# Interface edits in a minibinder against a Streptomyces restriction endonuclease

The binder covers an exposed β-strand of a Streptomyces restriction endonuclease, together with neighboring helices and loops that mix nonpolar patches with charged side chains.

Target sequence, possibly a single domain of the enzyme: MRDATGQEAEAEWLRFEKQIAEEARRMYPGARVEHNTHVMGRISRKPRQIDVLVTANVGPHEIMIVIECKWRRRWVDVGVIDGLIGKLEDVGADRGVLFANLIPTEAARLRMENATQPRLDGYVFRLEPRLSRAEAEEIMPEHGLYHFDDDPIPSATEAKLKEAFERLRFDATW

Starting minibinder of 64 residues: GYYTFELSPERREALASRLSGSPDREILRVALMRRGDERALLVETRERTPDGKPVEAVHLIRID

In silico complex, binder last:
Amino acid sequence: MRDATGQEAEAEWLRFEKQIAEEARRMYPGARVEHNTHVMGRISRKPRQIDVLVTANVGPHEIMIVIECKWRRRWVDVGVIDGLIGKLEDVGADRGVLFANLIPTEAARLRMENATQPRLDGYVFRLEPRLSRAEAEEIMPEHGLYHFDDDPIPSATEAKLKEAFERLRFDATW
Amino acid sequence: GYYTFELSPERREALASRLSGSPDREILRVALMRRGDERALLVETRERTPDGKPVEAVHLIRID
Repeated sequence: MRDATGQEAEAEWLRFEKQIAEEARRMYPGARVEHNTHVMGRISRKPRQIDVLVTANVGPHEIMIVIECKWRRRWVDVGVIDGLIGKLEDVGADRGVLFANLIPTEAARLRMENATQPRLDGYVFRLEPRLSRAEAEEIMPEHGLYHFDDDPIPSATEAKLKEAFERLRFDATW
Repeated sequence: GYYTFELSPERREALASRLSGSPDREILRVALMRRGDERALLVETRERTPDGKPVEAVHLIRID
């Protein structure tokens, strides 16, 4: 039981990564989107694992966006951010996006906010324990569980993904 | 599909008690997501960092 909670949260982060990739494909149909892929480090000369890689062309130039999802037991400190920025530089990313389950420390937040080569946007995303159907009914209006079809209203998750990708629109003609 | 909705103060408190993070976090928005047979609540909150700066978070709560 105790191990199931941590294992379940990690499995849900993997599903979240896949959802990010699918949403990126929907938003940018001309872009190539890959989940759990590798990019050769141009400085380290070693393959670097990337959670979600989005590539698109602006004329003759390929634009690379690296999205990383970090599930952690400890908050995101500045060392984690330094490592991520180094990885982005090594693969030649034009923009980084971080989804993390914990609030970054002040030093980490400032490091992210002041990153420019490349820019790095950070978002807090938390996976909470599941609710049973009965528990959910206790919280929601009586018709909420049965009311709607798929689409058209974007989720909060989709809104955050769109915000991240729309910040790149100025620098790229998609 | 999904949609946002408002919660009574009692339901807000019940939901808040289930979320990780600061106990004085504020719930900004609640939405229900459904895709196929999967259902989840998406909850946007605001809480403060140790230095007092507001930080927004999104919580995913799957429903069995």

In the starting design, binder strand 3 and its tail run along target V124 through L131, held by backbone hydrogen bonds. Helix 1 rests against target I139, while strands 1 and 2 reach target M140. All structures are predictions, and each effect comes from comparing computed assessments of the interface, not from measurement.

Each mutant is made from and compared with the current lead, initially the starting design. Residues belong to the binder unless marked as the target's.

## Strand 3 and the preceding loop

P50R is computed to be unfavorable. The loop proline has no persistent partner, whereas arginine forms a salt bridge with target E113, contacts target W174 and lies against the like-charged target R109. The binder shifts, and Y3 leaves target F148. Repulsion or displacement may outweigh the new contacts.

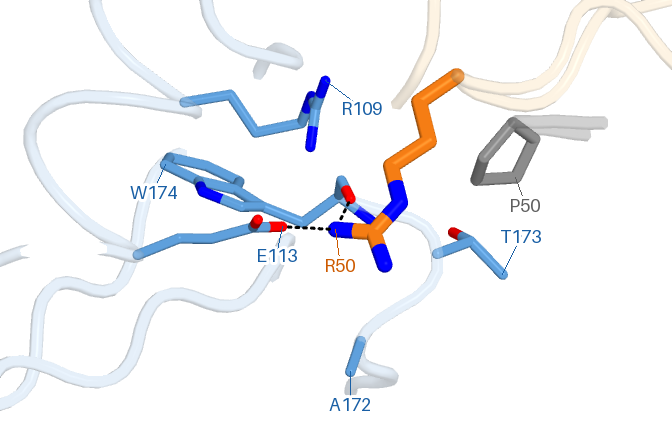
P50R near target R109, E113 and W174, with the old binder overlaid on the new pose (old side chain gray, new orange, target residues blue). The close-ups each come from a single predicted structure, whose polar contacts are dashed; some don't hold up in repeat predictions, and the text doesn't count them.

For V58I, the computed effect is neutral. Like valine, isoleucine lies against target F125 and K160 and keeps the backbone hydrogen bonds to target V124 and R126. Its extra carbon finds no new partner.

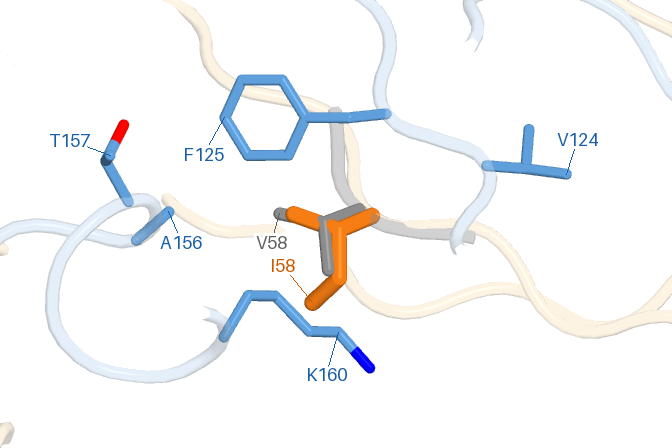
V58I beside target V124, F125 and K160.

P50R/E56P/V58T is computed to be favorable and becomes the current lead. This time R50 rests on target W75, while P56, like the glutamate before it, only grazes target V124. T58, a β-branched residue suited to strands, retains the backbone pairing and target F125 but leaves target K160. These modest changes do not reveal which edit is responsible.

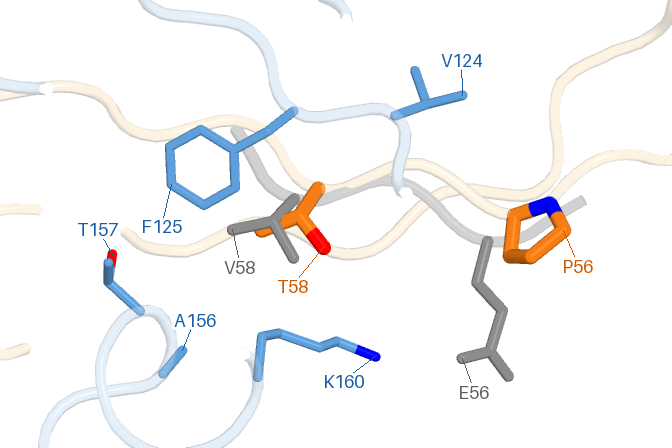
V58T and E56P with target V124, F125 and K160.

## The termini and the face of the sheet

F5L is neutral in the computation. In the N-terminal loop, leucine covers target M140 as phenylalanine does, suggesting that this contact needs no aromatic ring.

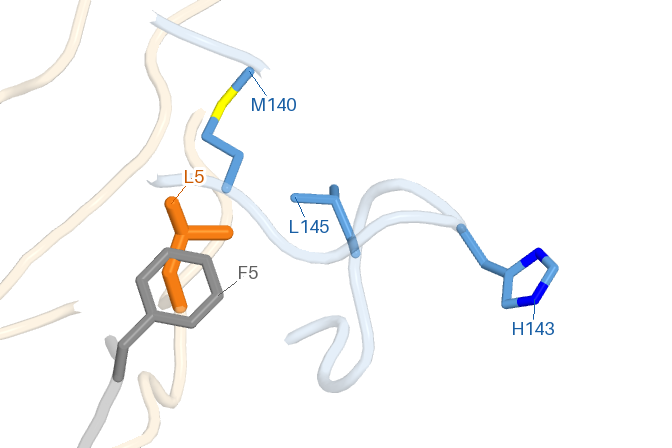
F5L near target M140, H143 and L145.

The computed effect of F5L/R34E/D64G is also neutral. Position 5 moves from target M140 to target Y146, and position 34 in strand 1 releases target F148. The terminal glycine gives up a salt bridge with target R130 but keeps the backbone bond to target L131. A new backbone bond between T4 and target H147 may offset the losses.

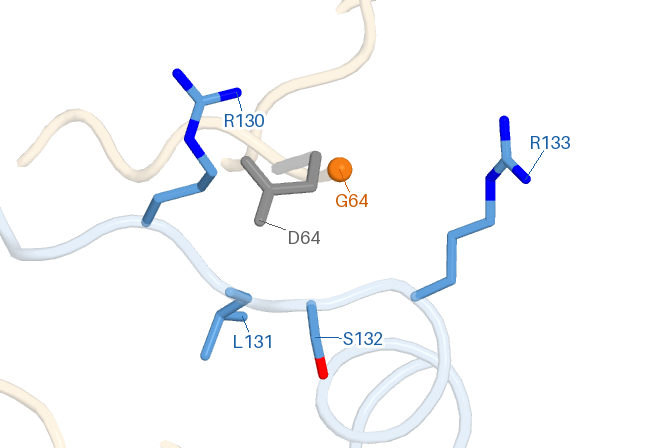
D64G beside target R130, L131 and S132.

L32A/E47A/L60F is computed to be strongly unfavorable. The alanines lose contact with target L145 and I103, respectively. In strand 3, L60 lies against target F125 and L127 and pairs with the backbone of target R126 and E128; F60 loses all of this and meets target F165 instead. Disrupted strand pairing is a plausible cause, although no edit is isolated.

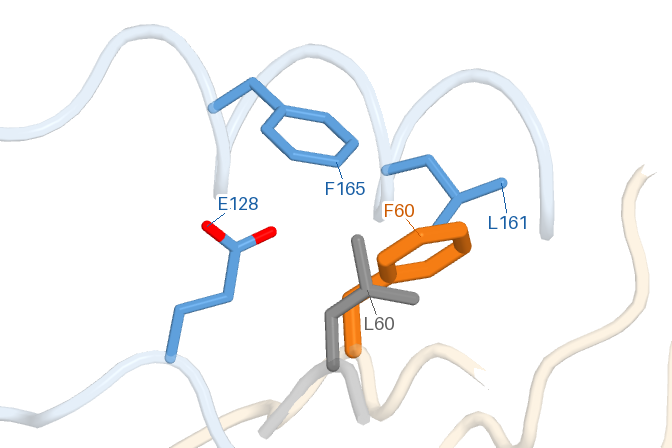
L60F with target E128, L161 and F165, the old binder overlaid on the new pose.

For R39K/V55D/D64L, the computed result is strongly unfavorable. Position 39 in strand 2 loses target F148, and L64 trades the salt bridge with target R130 for packing against target R130 and S132. In strand 3, D55 loses valine's light contact with target I103, P104, R109 and V124. Aspartate is a poor strand former and may not suit this largely nonpolar patch, but its contribution cannot be separated.

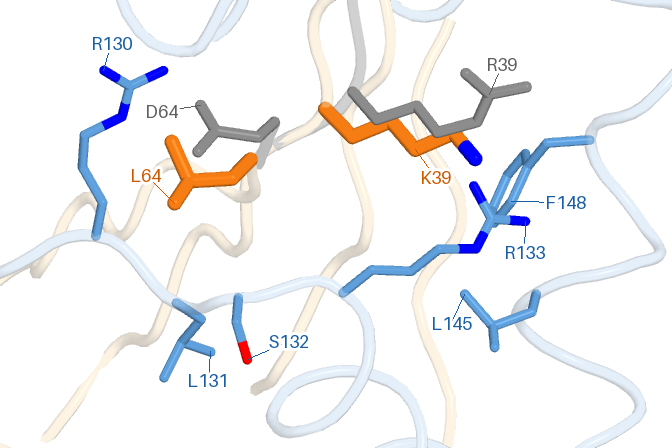
D64L and R39K near target R130, S132, R133 and F148.

L32P/T49D/H59A comes out neutral. P32 in strand 1 keeps target F148 but loses target M140 and L145, and A59 in strand 3 gives up histidine's hydrogen bond to target E128. In strand 2, D49 exchanges contact with target T105 for a salt bridge with target R109, possibly compensating.

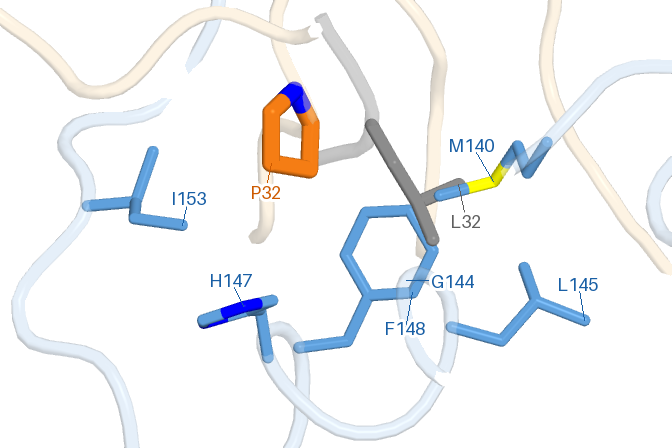
L32P facing target M140, L145 and F148.

R39P is computed to be favorable and joins the current lead. Arginine touches target F148 but sits near the positive target R133, whereas proline carries no charge and rests on target L145. Neighboring E38 gains a salt bridge with target R130. Relief of repulsion and local rearrangement may both help; the earlier lysine would have kept the positive charge.

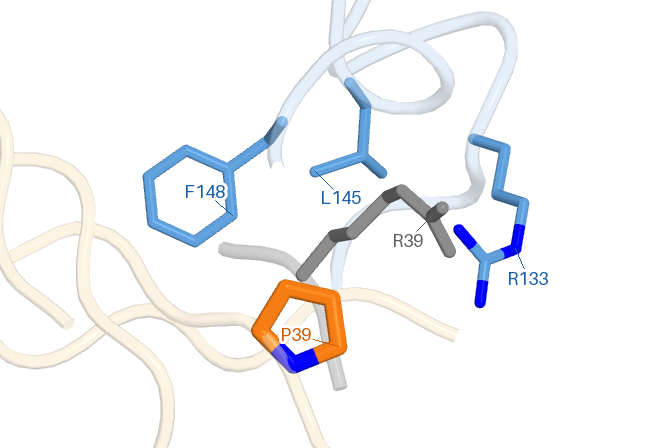
R39P near target R133, L145 and F148.

## Helix 1 and the adjoining strands

R18F/M33I/E44Q has a neutral computed effect. In helix 1, F18 loses the salt bridge with target E135, keeps target L131 and adds target P129. I33 leaves target L161 and only brushes target F148, while Q44 replaces a salt bridge to target R167 with packing against target L168. New packing may balance the lost charge pairs.

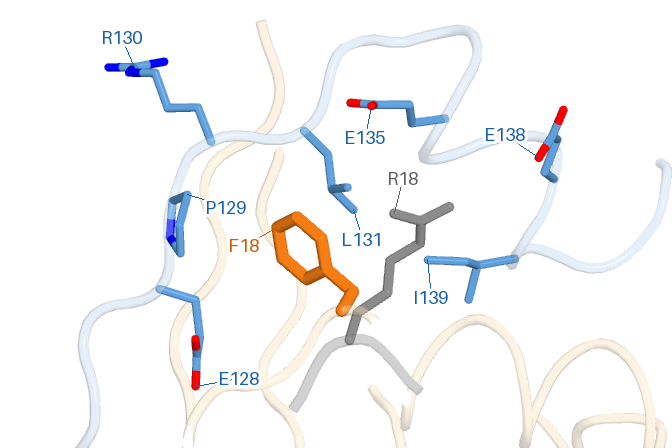
R18F beside target P129, L131 and E135.

R11K is likewise computed to be neutral. Arginine donates hydrogen bonds to the backbone of target E137, E138 and M140. Lysine keeps the bond to target M140 and the packing against target I139, so the fuller network appears dispensable.

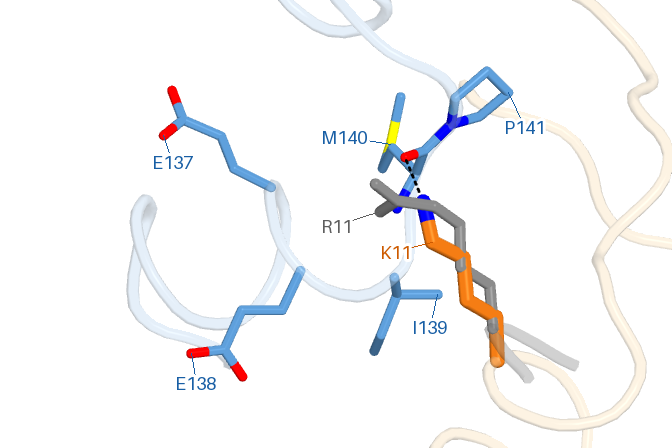
R11K along target E137 through P141.

## The end of strand 1 and the flanks of strand 3

R35Y/K53R/R62T is computed to be favorable, and all three edits enter the current lead. R35 pairs with target E23 but lies against the like-charged target R26. With the binder in a shifted pose, Y35 instead packs against target R15, Q19 and T157 and hydrogen-bonds to the backbone of target F16. R53 gains a salt bridge with target E106, though it is near target R109. T62 replaces a like-charge approach to target R130 with a hydrogen bond. Any of these changes could contribute.

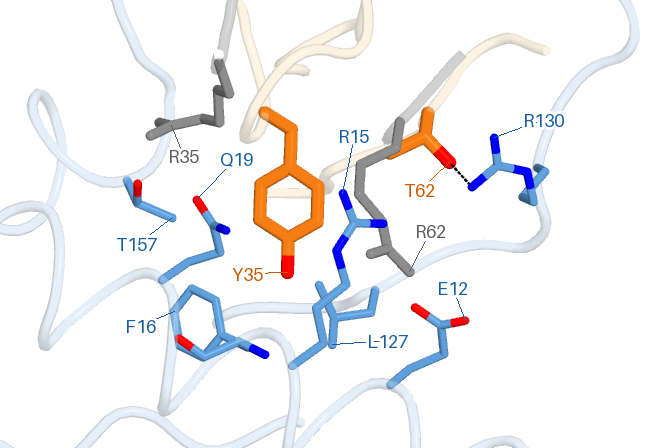
R35Y and R62T with target R15, F16, Q19, R130 and T157.

The reversion Y35R is computed to be unfavorable. Arginine forms a salt bridge with target E12 and a hydrogen bond with target Q19, but it approaches the positive target R15 and loses target F16 and T157. This single edit supports a contribution from tyrosine itself, probably because an uncharged ring fits better beside a basic residue.

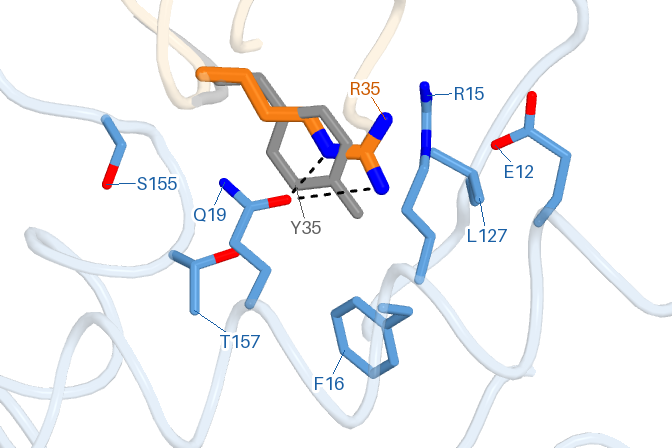
Y35R among target E12, R15, F16 and Q19.

## Helix 1, the paired strand and the rim

R11L/G36E/R53P is neutral by computation. L11 loses the hydrogen bonds to the target backbone, E36 packs against target Q19 in place of glycine's backbone bond, and P53 loses the salt bridge with target E106. The contacts do not explain why these losses are tolerated.

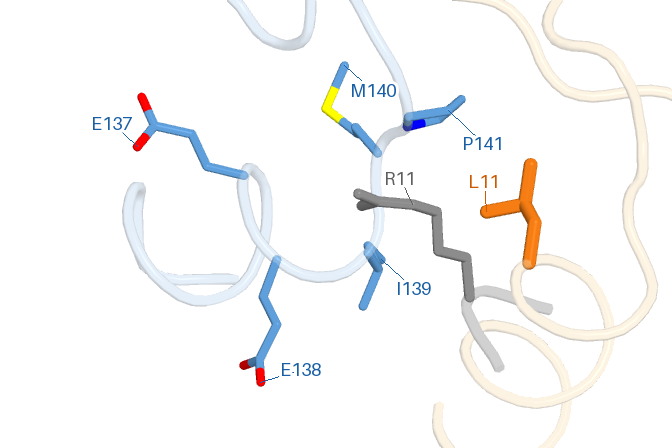
R11L near target E137, I139 and M140.

R18F/M33F/T58W gives an unfavorable computed result. F18 gains target I139 but loses salt bridges with target E135 and E138, and F33 leaves target P154 and A156. W58 preserves the strand pairing and reaches target Y123, yet loses threonine's packing and hydrogen bond with target K160. Since R18F also occurs in a neutral mutant, the bulky residues at 33 and 58 are likelier causes, though the pose has since changed.

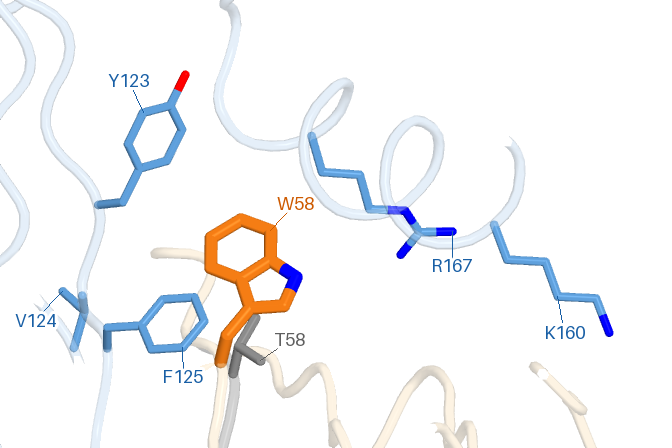
T58W beside target Y123, F125 and K160.

V55M/P56L/T62W, all in strand 3, is computed to be strongly unfavorable. M55 extends from target I103 to target P104 and W174, while L56 still only skims target V124. W62 adds packing against target R15 but loses the side-chain hydrogen bond to target R130, and elsewhere L32 leaves target I153. Added bulk may disturb the fit, but the contacts do not account for so large an effect.

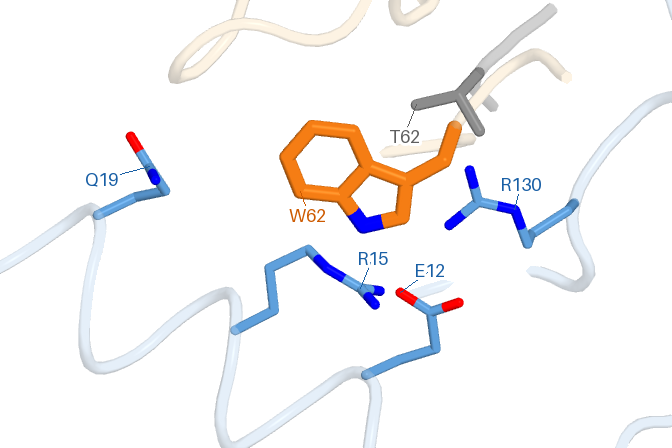
T62W near target E12, R15, Q19 and R130.

For T49D, the computed effect is neutral. Threonine makes only glancing contact with target I103, whereas aspartate forms a salt bridge with target R109. Meanwhile R18 loses its bridge to target E138. That loss, or the cost of desolvating the new pair, may cancel the gain.

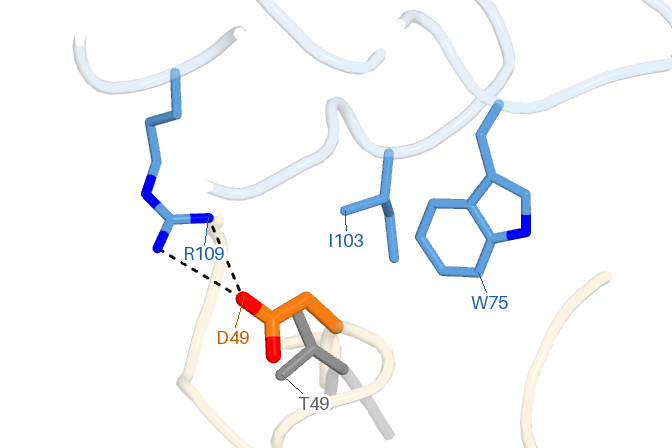
T49D with target W75, I103 and R109.

## The interface as a whole

The best design carries R35Y/R39P/P50R/K53R/E56P/V58T/R62T. It is computed to be far more favorable than the starting design, and its interface is predicted with confidence.

Final sequence: GYYTFELSPERREALASRLSGSPDREILRVALMRYGDEPALLVETRERTRDGRPVPATHLITID

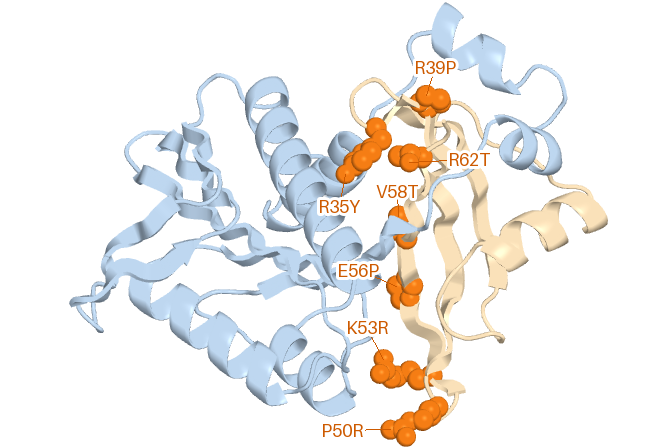
The final complex, with the target pale blue, the binder pale orange and side chains that differ from the start as orange spheres.

The predictions favor a binder whose backbone pairs with the target strand and following loop through positions 58, 60, 62 and 64. Compact side chains suit this stretch: leucine at 60 against target F125 and L127, and threonines at 58 and 62 that hydrogen-bond to target K160 and R130. The clearest individual preferences are tyrosine at 35 and proline at 39, each over an arginine that lies near a target arginine. Nonpolar residues at 5, 15, 32 and 41 cover the patch around target I139 and M140, and valine at 55 meets target I103.

Positions 5, 11 and 49 tolerate the substitutions tried, and an added salt bridge does not by itself ensure a predicted gain. The predictions argue against positive charge at 35 and 39. Less certainly, because these edits occur only in combination, they also argue against aspartate at 55 and large aromatic side chains at 58, 60 and 62.